The starting design was a 70-residue helical minibinder against bacterial TsaE, a tRNA threonylcarbamoyladenosine biosynthesis protein. All structures here were modelled, and every binding outcome is a prediction drawn from them, not a measurement.

Target sequence: MSEEIITHSAEETIQWGREFAKRLKAPFLVLLTGDLGTGKTTLTKGLVSGLGAANENDVTSPTFTLVHVYGQQARVYHADLYRIESFHDFETLGLEDMFAGPAVAIVEWSEKFPLPSPWPMVRVRLEHLGGDSRRISVSDSV

Starting binder: MKKLSKRELRRLALKIAFEIAKKNPLPEEGQERLDKLNYEYAKKGFNSEEEVKEMGKAKLALVKEIKAEQ

Helix 1 of the binder laid L14 and F18 against the target's F87 and F90, while R11 paired with target E91. Helix 2 ran along the target's P116–P118 loop, and its E28 and D35 formed salt bridges with target R125 and R123, respectively.

The predicted outcome of F18Y+N38Y+A42I for engagement of the target was a large loss. The variant could not be placed reliably. Binder F18 had nestled among target I84, S86, F87, F90 and F113, while N38 and A42 faced the loop around target P116. An added hydroxyl or extra bulk may have fitted poorly, but no single change could be blamed.

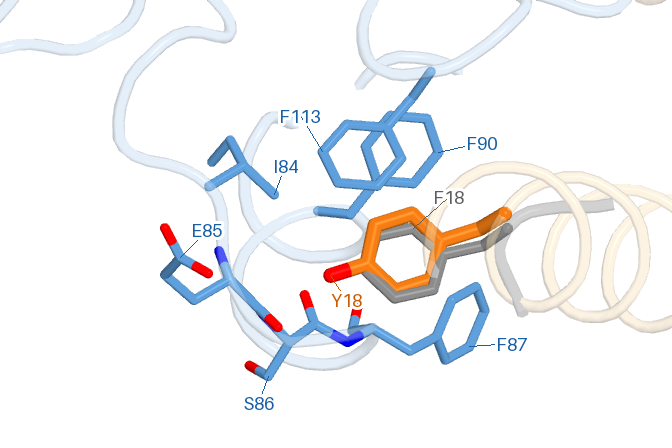
F18Y laid onto the starting pose, with the old side chain gray, the new one orange, and target residues including F87, F90 and F113 blue. Only one of the repeated predictions is pictured each time, with dashes for its possible hydrogen bonds; the text follows the consensus of the predictions, so the two can differ.

The Q31I+N38L+K59H variant was predicted to be a much stronger binder than the start, and became the current lead. On helix 2, I31 stayed against target E111 but gave up glutamine's hydrogen bond to its backbone. L38 settled onto target P114 and P116, which asparagine had only grazed, and H59 on helix 3 brushed P114. Leucine plausibly suited the nonpolar proline rings, though the three changes arrived together.

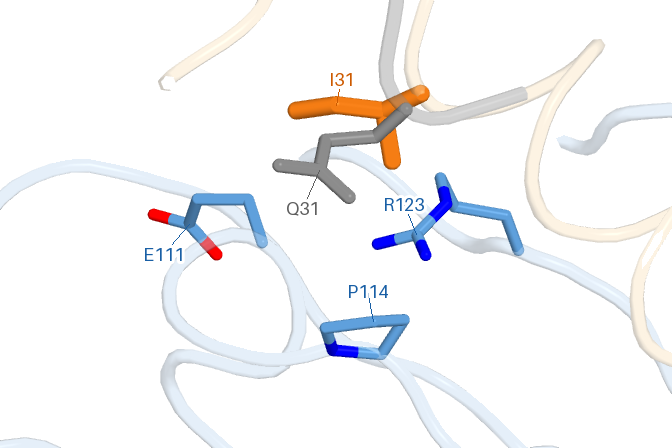
Q31I beside target E111, P114 and R123.

L38K was made next, and the computed outcome for binding was a decline. Lysine still lay along target P114 and P116 and also reached L115, while binder K22 left target F113. The likely cost was placing a charge against a nonpolar stretch of loop.

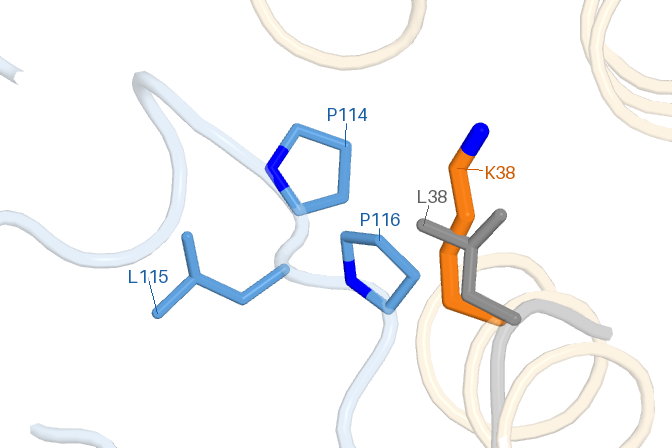
L38K beside target P114, L115 and P116.

With K43Q, predicted affinity roughly matched the current lead. This helix 2 position went from skimming target P118 to resting on it and hydrogen-bonding to its backbone. Binder A42 lost contact with target P116, perhaps offsetting that bond, and the change was not kept.

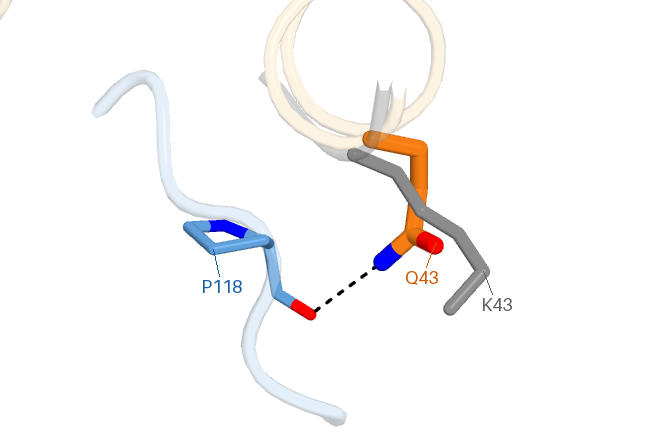
K43Q beside target P118.

There was reason to expect that I31Q made binding neither stronger nor weaker. The restored glutamine touched target R123 as well as E111. I31 stayed in the lead, but this reversal suggested that the earlier gain came mainly from N38L, K59H or both.

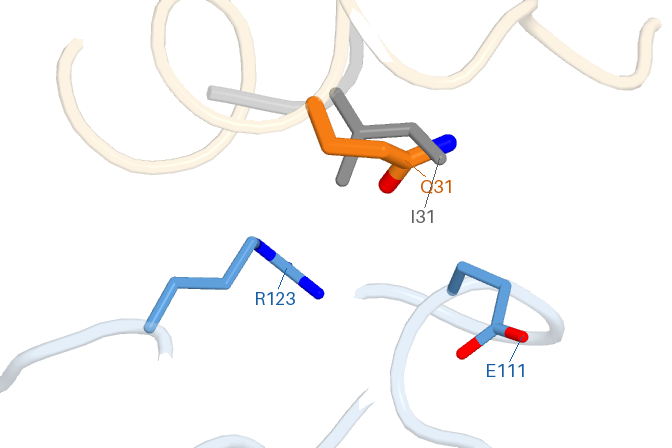
I31Q with target E111 and R123.

The modelled outcome of I31M was essentially no change. Methionine kept the contact with target E111 and extended to P114. With three different side chains faring alike, binder position 31 appeared tolerant, and isoleucine was retained.

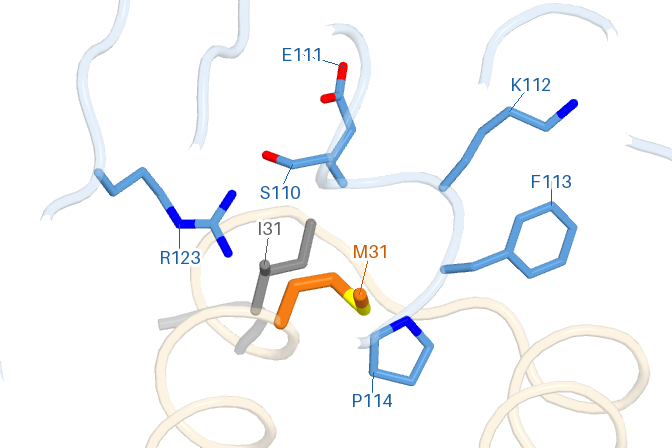
I31M near target S110–P114 and R123.

The L34I variant was a stronger predicted binder and became the current lead. Both side chains met target P114 from helix 2, so the local contact did not explain the gain. On helix 1, R7 gained contact with target E96 and D97, and R10 hydrogen-bonded to the E96 backbone, while some contacts with target E91, F87 and F113 lapsed. Branching nearer the backbone may have subtly reseated the binder.

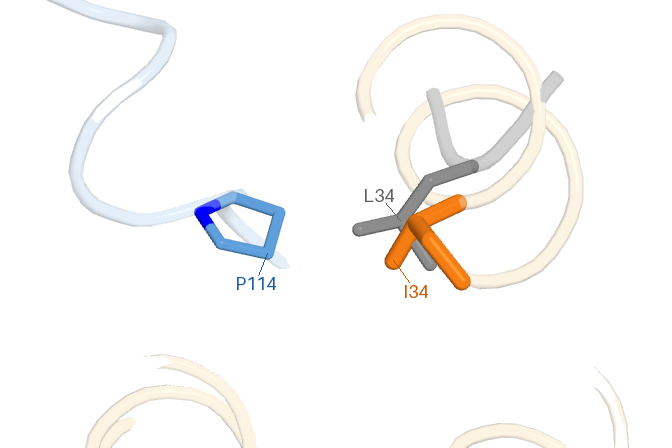
L34I beside target P114.

Y39I was introduced into the new lead, and predicted binding declined steeply. The helix 2 tyrosine had spanned target P118, W119, M121 and V142, whereas isoleucine reached only P118 and V142. Other binder contacts with target L115 and P116 also disappeared. The shorter side chain probably could not cover the surface that the ring had.

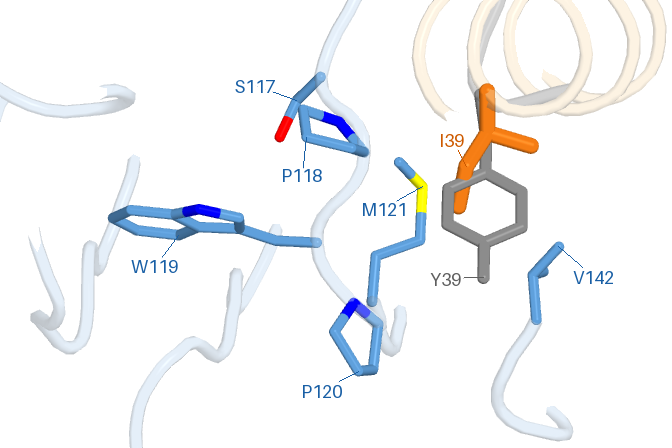
Y39I with target S117–M121 and V142.

With I34D, computed affinity decreased relative to the current lead. Aspartate hardly reached target P114, where isoleucine had sat, and binder E28 lost its hydrogen bond to target T33. A short, charged group was presumably a poor partner for the proline ring.

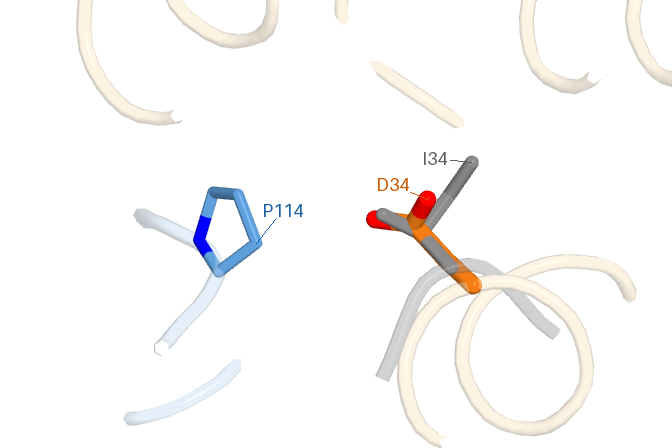
I34D beside target P114.

R7Y was expected to make binding much weaker. The helix 1 arginine had formed salt bridges with target E96 and D97. Tyrosine touched only E96 and made neither bridge, and nearby binder R10 and R11 also lost contacts. This acidic patch seemed to favor a positive charge.

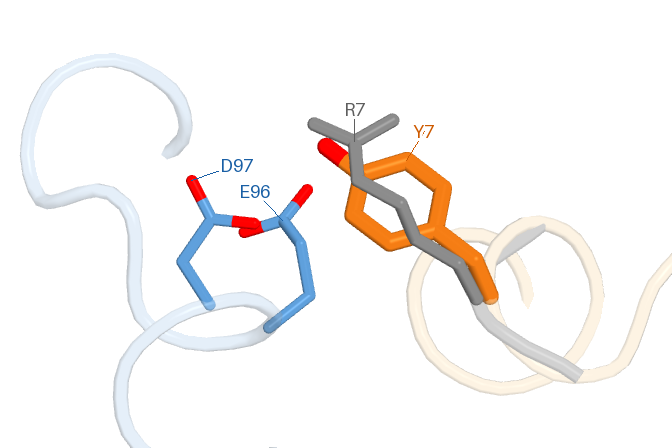
R7Y facing target E96 and D97.

The predicted outcome of R7S+A17N+L38F was a large loss. Binder S7 lacked the bridges to target E96 and D97, and N17 on helix 1 gave up alanine's contact with target P116. F38 met the same loop residues as leucine. The missing arginine offered an explanation consistent with R7Y, but the other changes could also have contributed.

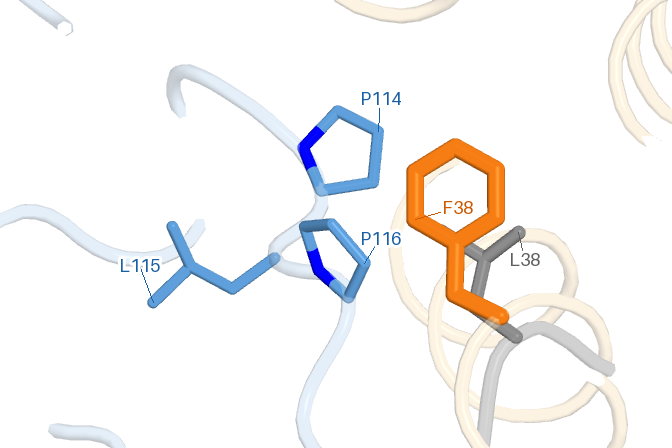
L38F along target P114, L115 and P116.

The R10S+D35Y+A42I variant was about level with the current lead in predicted binding, and was not carried forward. Binder S10 let go of target E96 and A100, and I42 kept only P116 of alanine's target partners. Y35 traded the salt bridge to target R123 for nonpolar contacts with target L29, L31, P114, L115 and M121, plus hydrogen bonds to the S110 and F113 backbone. The binder shifted, and its R7 lost the bridge to target E96. Gains around the tyrosine may have balanced losses elsewhere.

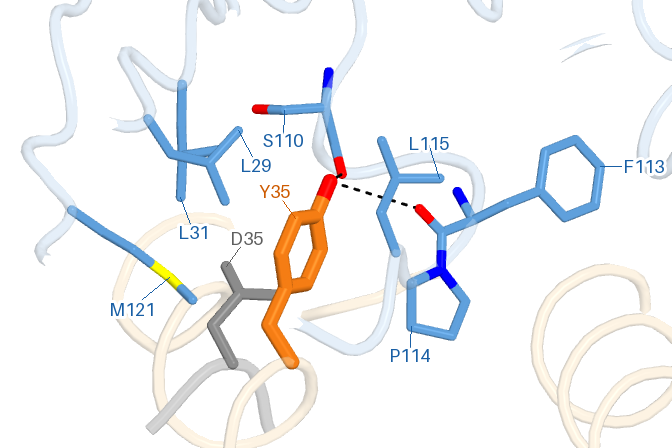
D35Y among target L29, L31, S110, F113–L115 and M121.

Y39K was then made, and the modelled outcome for binding was a decline. Lysine stayed against target P118 and hydrogen-bonded to the W119 backbone, but lost tyrosine's contacts with M121 and V142. That bond might explain why it cost less than isoleucine, although neither replaced the ring.

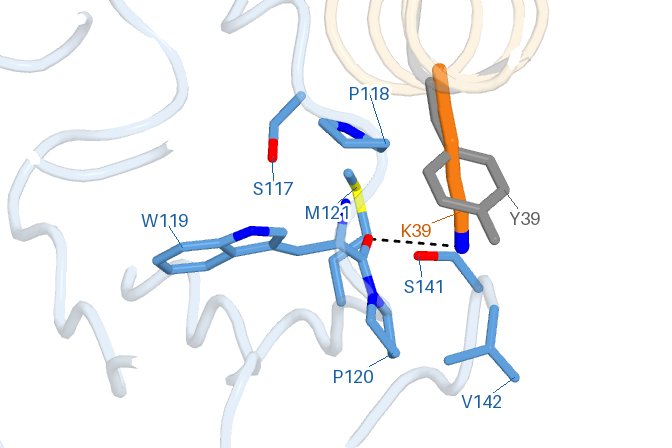
Y39K with target S117–M121, S141 and V142.

With R10N+I31M+A42P, predicted affinity fell far below the current lead. Binder N10 lost arginine's hydrogen bond to target E96, M31 moved from target E111 to F113 and P114, and P42 merely grazed target P118, where alanine had lain along P116–P118. Proline may have distorted helix 2. I31M had been neutral in an earlier lead, which cast suspicion on the other two changes without separating them.

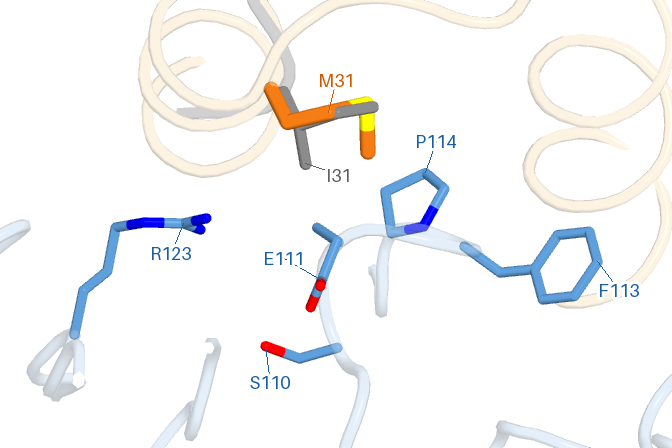
I31M near target S110, E111, F113, P114 and R123.

There was reason to expect that L14H made binding far weaker. Leucine on helix 1 had fitted among target F90, L95, E96 and P116, and no dependable placement emerged with histidine. A polar ring probably did not suit this largely nonpolar pocket.

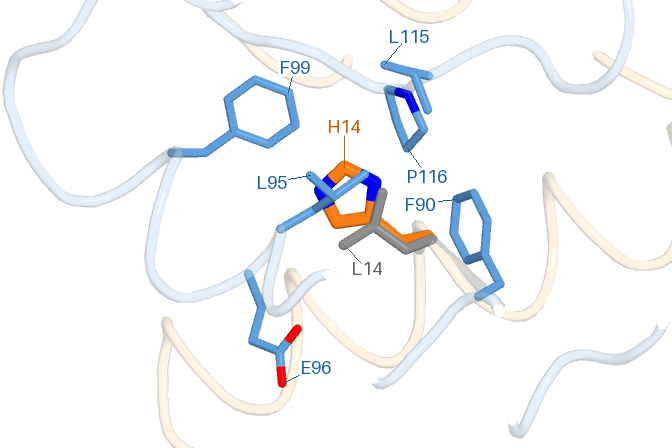
L14H laid onto the lead's pose, with target F90, L95, E96, F99, L115 and P116.

The computed outcome of E32F for engagement of the target was an improvement, making this variant the current lead. The helix 2 glutamate had formed a salt bridge with target R123. Phenylalanine lay against that arginine and also reached target L31 and S139. Binder E28 and E29 now paired with R123, while D35 ceased to. The ring plausibly added nonpolar contact while neighboring acids satisfied the charge.

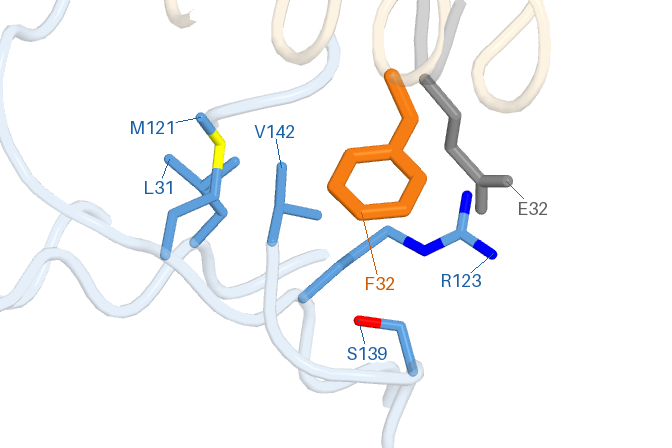
E32F with target L31, M121, R123, S139 and V142.

The L14E variant was predicted to be a far weaker binder than the current lead. Like L14H, it gave no trustworthy bound arrangement. Burying a carboxylate by target F90 and L95, close to the acidic E96, would probably be costly.

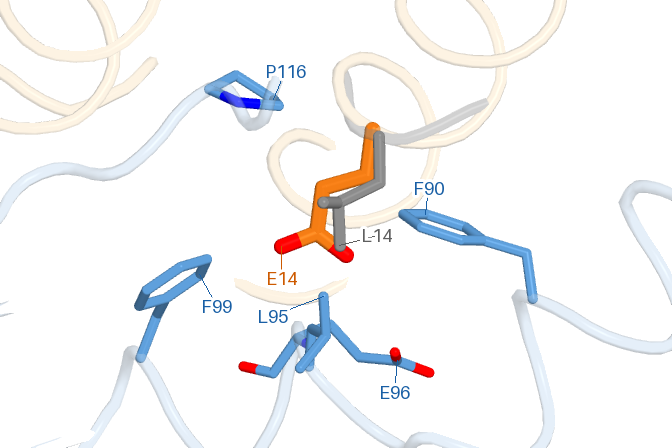
L14E laid onto the lead's pose, with target F90, L95, E96, F99 and P116.

The best design overall carried Q31I+E32F+L34I+N38L+K59H. It was predicted to bind far better than the start, and its interface was modelled with confidence.

Final binder: MKKLSKRELRRLALKIAFEIAKKNPLPEEGIFRIDKLLYEYAKKGFNSEEEVKEMGKAHLALVKEIKAEQ

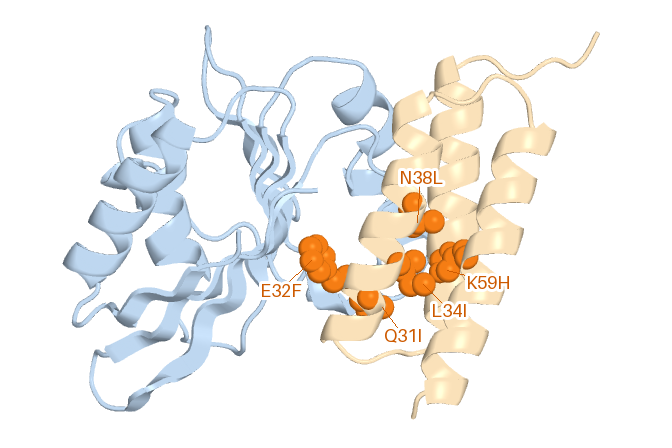
The final complex, with the target pale blue, the binder pale orange, and side chains that differ from the start as orange spheres.

The predictions favored a nonpolar binder face with complementary charges at its edges. On helix 1, that meant leucine at 14 against target F90 and L95, and arginine at 7 beside target E96 and D97. Binder F18 and R10 also carried contacts, though neither was changed alone. On helix 2, they favored aliphatic I34 and L38 over the target's P114–P116 loop, the broad ring of Y39 across target P118–M121, and an aromatic at 32, with acids nearby for target R123 and R125. Binder positions 31 and 43 tolerated the changes tried. The predictions argued against polar or charged residues at 14, aspartate at 34, lysine at 38, and removing either the charge at 7 or the ring at 39.